# Mutating a minibinder against a phage head-tail adapter protein

The surface of this phage head-tail adapter protein mixes charged, polar and hydrophobic groups. Water already satisfies the polar ones, so a binder has to replace the hydrogen bonds it displaces while fitting closely against the rest. The structures and binding effects described here, however plausible, were computed and not measured.

Target sequence: MQTYNDGVLELYEDVSKRNSFGAKENEANLQYICKLNYAEMSQRQKDLEFAEQQGFSLSLKAKTPNCKLIKRRKKFKAFLEDGIYDVSYYDVTAENIFFYLEYIRARE

Starting binder, 74 residues: EYGSVSVRAENPDELFRFLRENGIDTSRVSPLERPGGPVYVYIPERPEETPEEKRELRRRFRRVVFRFRERERQ

A model of the two together, with the target as the first chain:
Amino acid sequence: MQTYNDGVLELYEDVSKRNSFGAKENEANLQYICKLNYAEMSQRQKDLEFAEQQGFSLSLKAKTPNCKLIKRRKKFKAFLEDGIYDVSYYDVTAENIFFYLEYIRARE
Amino acid sequence: EYGSVSVRAENPDELFRFLRENGIDTSRVSPLERPGGPVYVYIPERPEETPEEKRELRRRFRRVVFRFRERERQ
């Protein structure tokens, strides 16, 4: 039996666009998707190697139940109790989603 | 497994000092180095720890590390 007792993440799609100048990122362009309970997974050496090859810094690996609402969406942010994270990569199985999260900043 | 949490460390000595100053028992903290690769800092899991103890350790470690990284990014 799988459990998801380490916290809750709120998943948003990032629909923001950057203009050609260094305009501020507009966090108001996040579209709420769903709320998922998660289990924090131990990070393996292969996870760290993969993150480095892909150019992101793995902060947290989280396992959630599968959620069909993420289909055909591409860019996500995840809001957790301790901060706002980018979803730099995710892997979907029949039962689960494994999120590879990169910390951005604390919540305000 | 390398432990509950790992984080990339551009300046491991500075991170270890910051961890100590913030109450993390650095005797449990290990660097992970590879030739030509990044350095990671992690806390190994211990089999005698309960799930609750592991979760609390992960939360404390992550909180301190994120404060360190925010300070460096300014």

The starting binder could not be placed on the target with confidence. It served as the first working design, and each mutant was made from, and compared with, the working design of the moment. All mutations were in the binder.

## E45→D + E70→D

The E45→D + E70→D form was predicted to grip the target about as tightly as the start. Both acids became shorter, and the mutant could be placed: loop residue D45 grazed target S42, while D70, in helix 2, hydrogen-bonded to and lay against target Y103. These contacts brought no clear advantage, and the mutations were not kept.

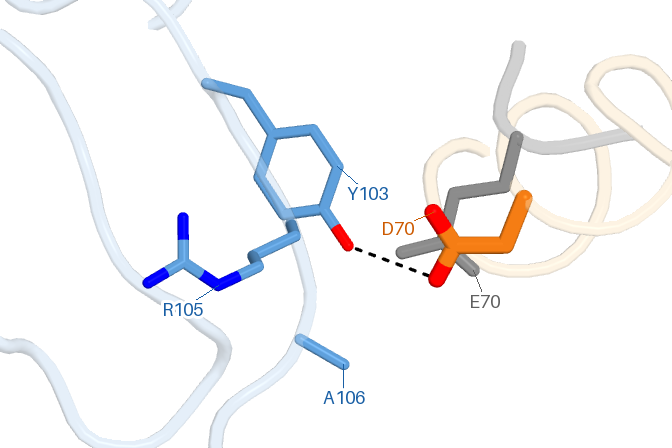
E70→D beside target Y103, R105 and A106, with the old side chain gray, the new one orange and target residues blue. Only one of the repeated predictions is pictured each time, with dashes for its possible hydrogen bonds; the text goes by what most predictions agree on, which may be fewer bonds.

## F66→L

The F66→L change hurt predicted binding. It replaced an aromatic ring in helix 2 with a smaller, branched side chain. Neither version had a reliable placement, so contacts could not explain the loss. F66 stayed.

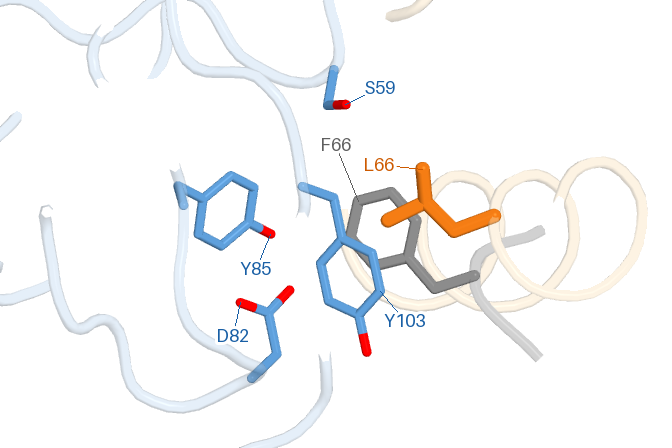
F66→L with target S59, D82, Y85 and Y103.

## R62→T

With R62→T applied, modelled binding was enhanced. The complex now took a definite arrangement, with T62 of helix 2 resting against target Y103. A compact threonine may have suited that ring better than a long, charged arginine. This mutant became the working design.

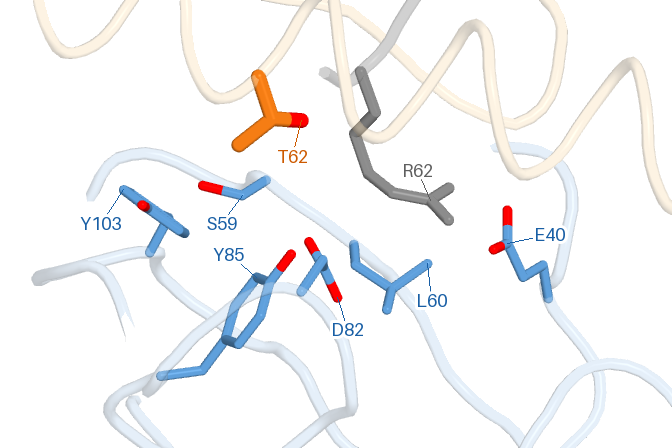
R62→T among target E40, S59, L60, D82, Y85 and Y103.

## R34→I

The R34→I form was expected to grip less tightly. R34, in strand 2, had only brushed target Q45, yet with isoleucine the binder's position became uncertain. That faint contact hardly explained the result, though the lost charge may have mattered. The mutation was dropped.

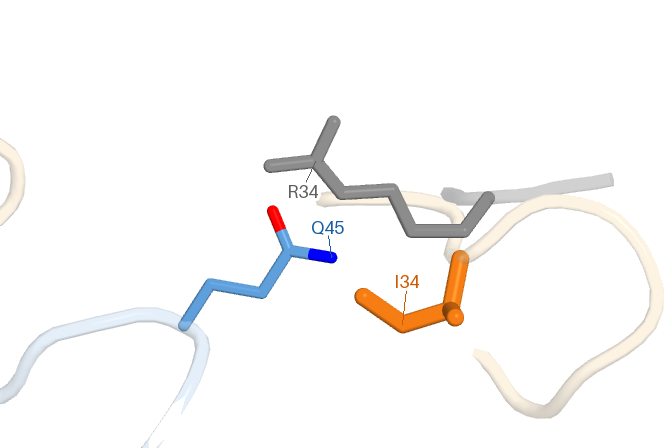
R34→I near target Q45, with the mutant overlaid on the earlier complex.

## P51→R

The P51→R change helped computed binding. Proline in helix 2 had scarcely reached target D6, whereas arginine formed a salt bridge with it. That charge pairing probably outweighed the loss of a hydrogen bond from binder E1 to target S42. R51 joined T62 in the working design.

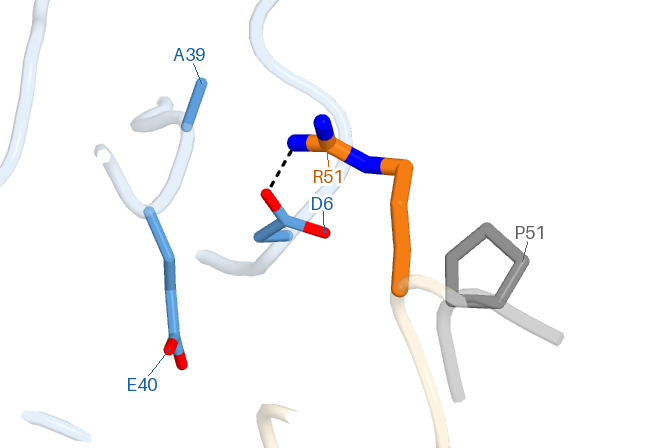
P51→R with target D6, A39 and E40.

## G36→S

With G36→S applied, predicted binding was sharply reduced. The loop glycine had made no lasting target contact, and the serine mutant could not be reliably placed. Contacts offered no explanation, although serine may have restricted the loop in this sequence context. The working design was unchanged.

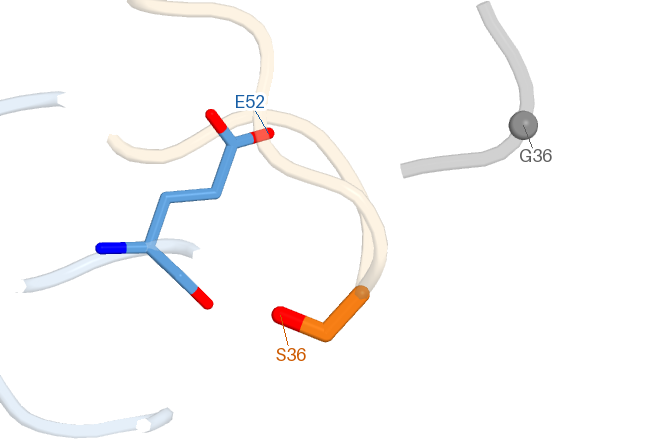
G36→S near target E52, with the mutant overlaid on the earlier complex.

## L32→Y + R63→S

The L32→Y + R63→S form was predicted to grip far less tightly. L32 in strand 2 had leaned on target L48, and R63 in helix 2 had just reached target D82. The mutant had no dependable placement. A bulkier ring or a lost positive charge could each have been responsible, and both were discarded.

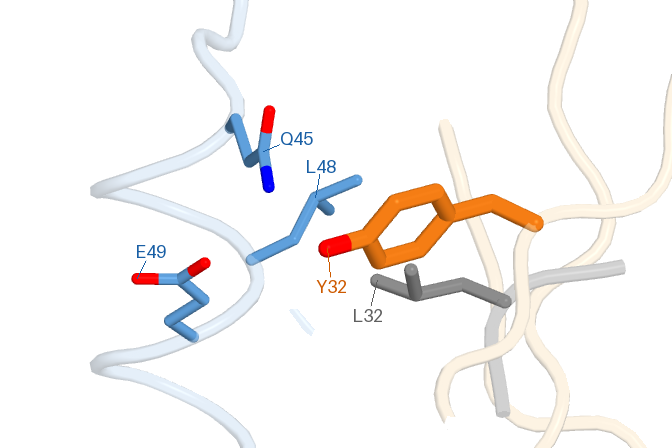
L32→Y beside target Q45, L48 and E49.

## E1→L + S4→I

The E1→L + S4→I change badly hurt modelled binding. Terminal E1 had skimmed target Q43 and R44, and S4 in strand 1 had shared a backbone-mediated hydrogen bond with target Q43. With both made hydrophobic, no clear complex emerged. The blame could not be divided, and neither was kept.

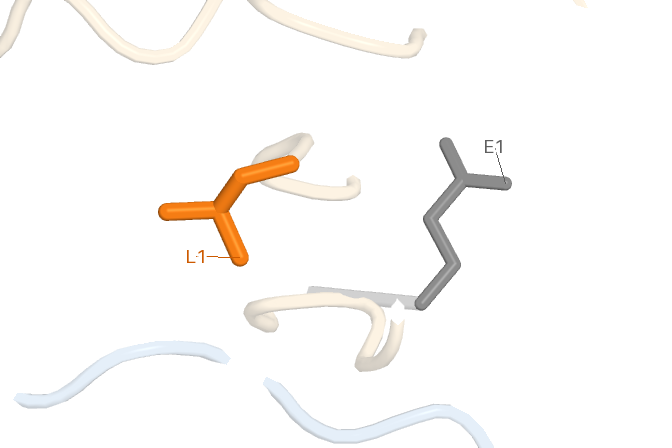
E1→L overlaid on the earlier complex, with no target residue close enough to draw.

## F66→E

With F66→E applied, binding was presumably reduced. The phenylalanine had covered target Y103, I104 and R105, but glutamate reached only Y103. New packing of binder R51 on target D6 did not compensate. Since leucine had also fared worse, the position seemed to need a broad aromatic surface, and F66 was retained.

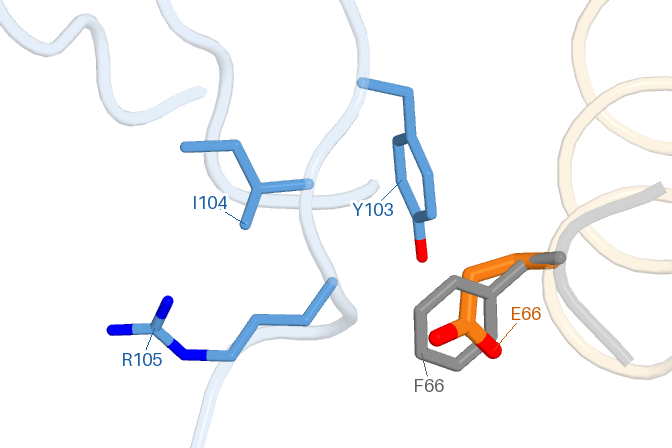
F66→E against target Y103, I104 and R105.

## Y40→L + R59→E

The Y40→L + R59→E form was expected to grip far less tightly, and its position became uncertain. Y40 in strand 3 had lain against target E52 and hydrogen-bonded to the backbone of target A51 and F56. R59 in helix 2 had hydrogen-bonded to target Y38 and formed salt bridges with target E81 and D82. Leucine lacked the hydroxyl, and glutamate would have set acid against acid. Either could have done the damage, and both were rejected.

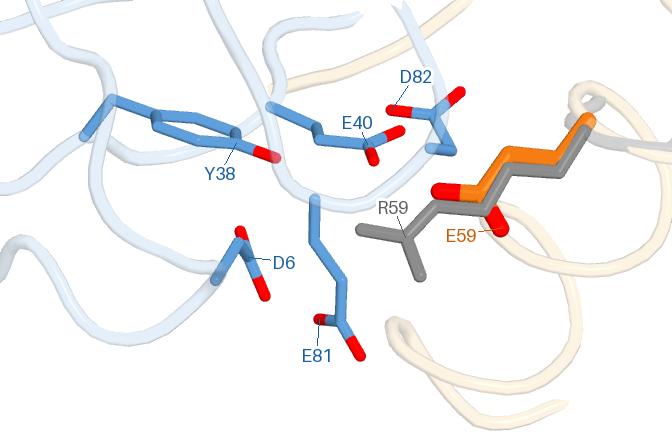
R59→E near target D6, Y38, E40, E81 and D82, with the mutant overlaid on the earlier complex.

## G36→S + P38→R

The G36→S + P38→R change helped predicted binding. Where glycine had made no lasting contact, S36 hydrogen-bonded to target E52 through both backbone and side chain. In strand 3, P38 had rested on that glutamate, and R38 instead hydrogen-bonded to its backbone. Binder E1 gained a salt bridge with target R44 and binder R55 met target D6, while binder L32 left target L48.

Serine alone had done much worse in the same working design, so replacing the rigid proline may have let the loop use these donors. P38→R was never tested alone. Both mutations were carried forward.

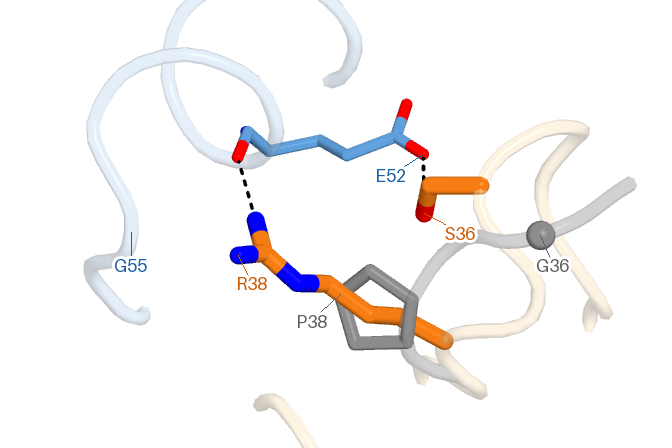
G36→S and P38→R with target E52 and G55.

## G3→L

With G3→L applied, computed binding was enhanced. This loop position kept its backbone-to-backbone hydrogen bond with target Q43, and the changes lay elsewhere. Binder Y2 gave up target Q43 and Q45 for S42, binder R8 hydrogen-bonded to the backbone of target G55, and binder S36 settled against target E52. Binder E1 lost its salt bridge. Leucine, less flexible than glycine, may have steadied the N-terminal segment, and it entered the working design.

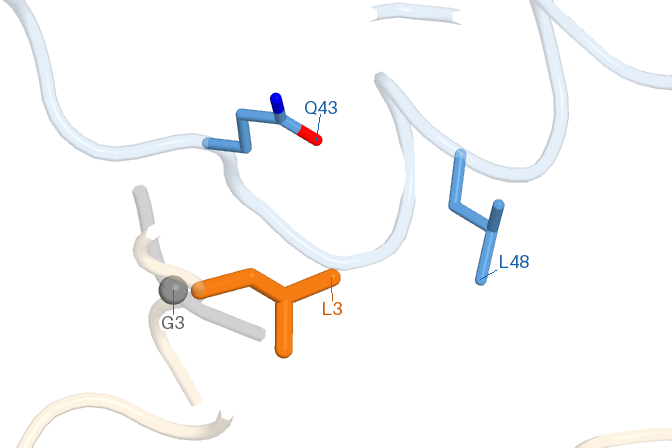
G3→L near target Q43 and L48.

## P31→I + R34→G

The P31→I + R34→G form was predicted to grip less tightly. Position 31 in strand 2 made no sustained contact as either residue. R34 by now lay along target E52 in a salt bridge, which glycine could not supply. Binder L32 and Y42 gained contact with target L48, but binder V5, S6 and V7 lost contacts along target S57 to S59. The pair was not kept.

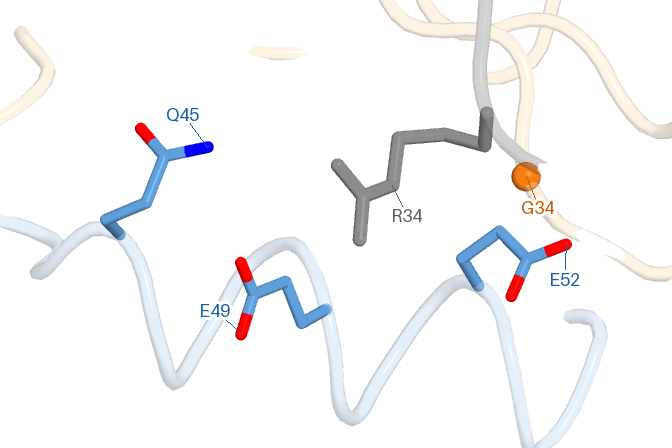
R34→G with target Q45, E49 and E52.

## S6→D

The S6→D change severely hurt modelled binding. S6 in strand 1 had hydrogen-bonded to target Q43 and paired backbones with target L58. D6 of the mutant instead made a backbone hydrogen bond with target S57, which binder R8 lost, and binder Y2 replaced L3 at target Q43. The strand appeared to have slipped, perhaps because aspartate favors strands poorly and could not donate serine's side-chain hydrogen bond. S6 stayed.

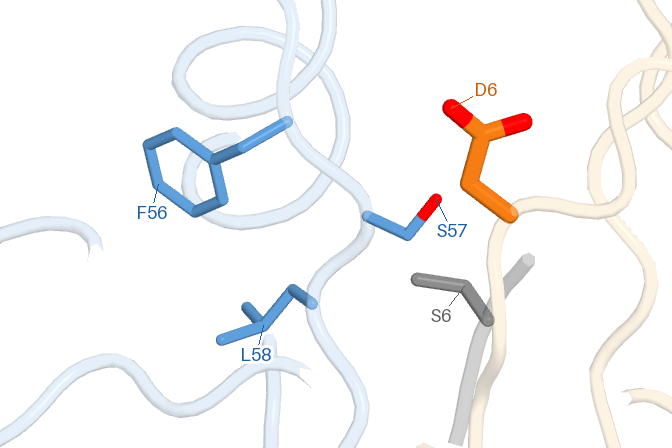
S6→D by target F56, S57 and L58, with the old binder overlaid on the new complex.

## L3→G + P31→I

With L3→G + P31→I applied, binding was presumably much reduced. Position 3 kept its backbone bond to target Q43, binder S4 gained one, and I31 still lacked a regular partner. However, binder Y2 left target S42 and binder S36 lost part of its hold on target E52. This partly reversed the gains seen with leucine, though I31 may have contributed. Both mutations were dropped.

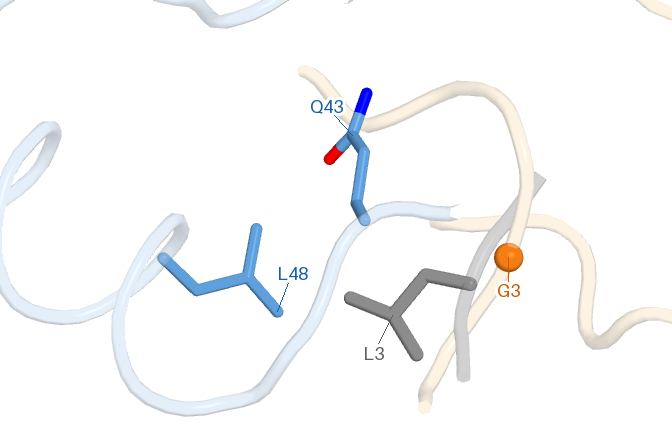
L3→G near target Q43 and L48.

## L32→F

The L32→F form was expected to grip far less tightly. Leucine had by now only grazed target L48, while phenylalanine spread over target Q45, L48 and E49. Binder S6 moved toward target S57, binder L3 and S6 lost their hydrogen bonds to target Q43, and binder Y2 left target S42. The ring seemed to gain local contact by displacing the N-terminal segment, consistent with the earlier tyrosine-containing mutant. L32 remained.

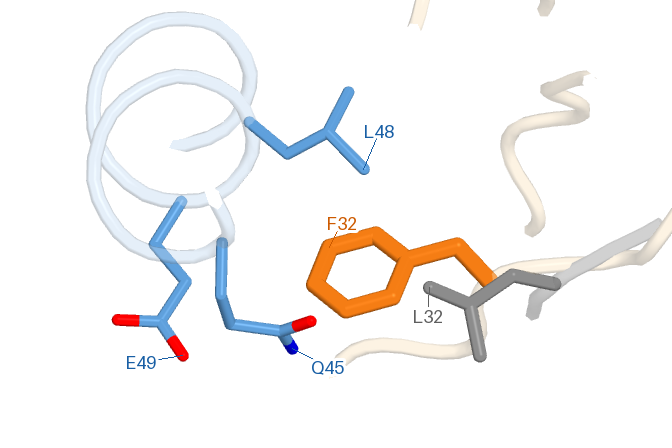
L32→F against target Q45, L48 and E49.

## R34→G

The R34→G change greatly hurt computed binding. The salt bridge and packing with target E52 shrank to a faint touch. Binder S36 also stopped packing there, and binder V5 and V7 came away from target S59 and S57. The arginine apparently supported the wider interface, and it was retained. The loss was larger than with P31→I present, for reasons the contacts left unclear.

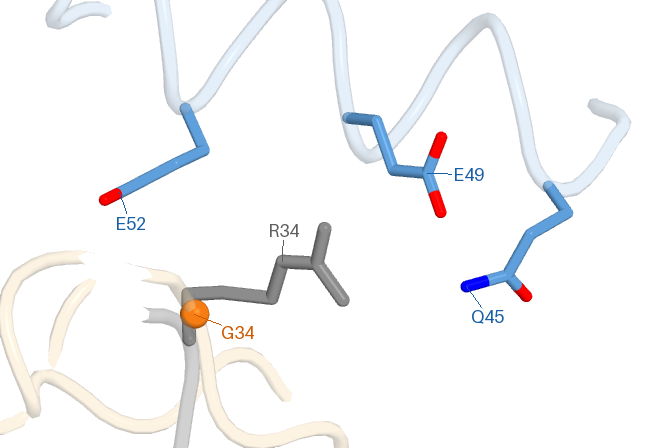
R34→G with target Q45, E49 and E52.

## E1→R

With E1→R applied, predicted binding was sharply reduced. E1 had lightly touched target Q43, R44 and Q45, and the arginine mutant had no trustworthy placement. Repulsion from target R44 was possible, but such slight contacts could not establish it. The mutation was not kept.

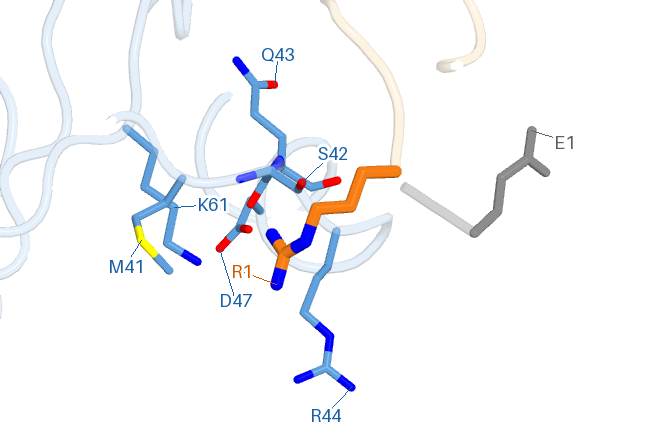
E1→R near target S42, Q43, R44, D47 and K61, with the mutant overlaid on the earlier complex.

## The resulting design

The best design carried G3→L + G36→S + P38→R + P51→R + R62→T. It was predicted to bind far better than the start, with a confidently modelled interface.

Final sequence: EYLSVSVRAENPDELFRFLRENGIDTSRVSPLERPSGRVYVYIPERPEETREEKRELRRRFTRVVFRFRERERQ

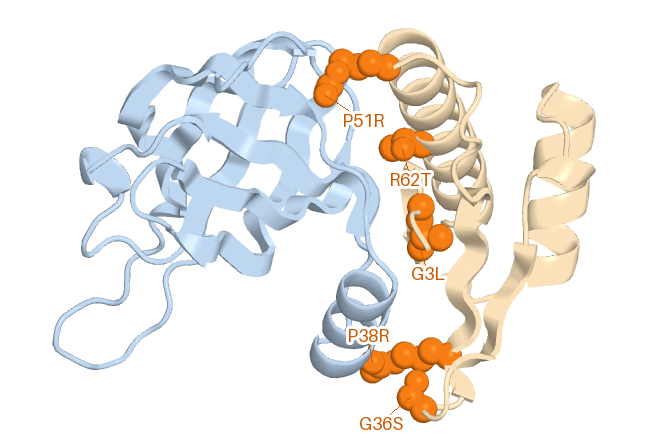
The whole final complex, with the target pale blue, the binder pale orange and side chains differing from the start as orange spheres.

## What this target wants from a binder

The predictions favored an N-terminal segment held in register against target Q43 and G55 to S59. Binder L3, S6 and R8 supplied hydrogen bonds, with Y2, V5 and V7 packing alongside. Leucine did better than glycine at position 3, and serine much better than aspartate at 6.

Around target E52, they favored positive charge and hydrogen-bond donors: binder R34, S36 together with R38, and Y40, whose ring also covered target L48.

Along helix 2, they favored arginines facing acids. Binder R51 and R55 met target D6, R58 met target E40 and D82, and R59 met target D82 and Y38, though only R51 was tested alone. Beyond these, target Y103 to R105 suited a compact T62 and an aromatic F66.

The predictions argued against aromatic bulk at binder position 32, removing R34 or F66, placing arginine at position 1, and introducing S36 while P38 remained. Added local contact was no benefit when it came with a disturbed strand pairing.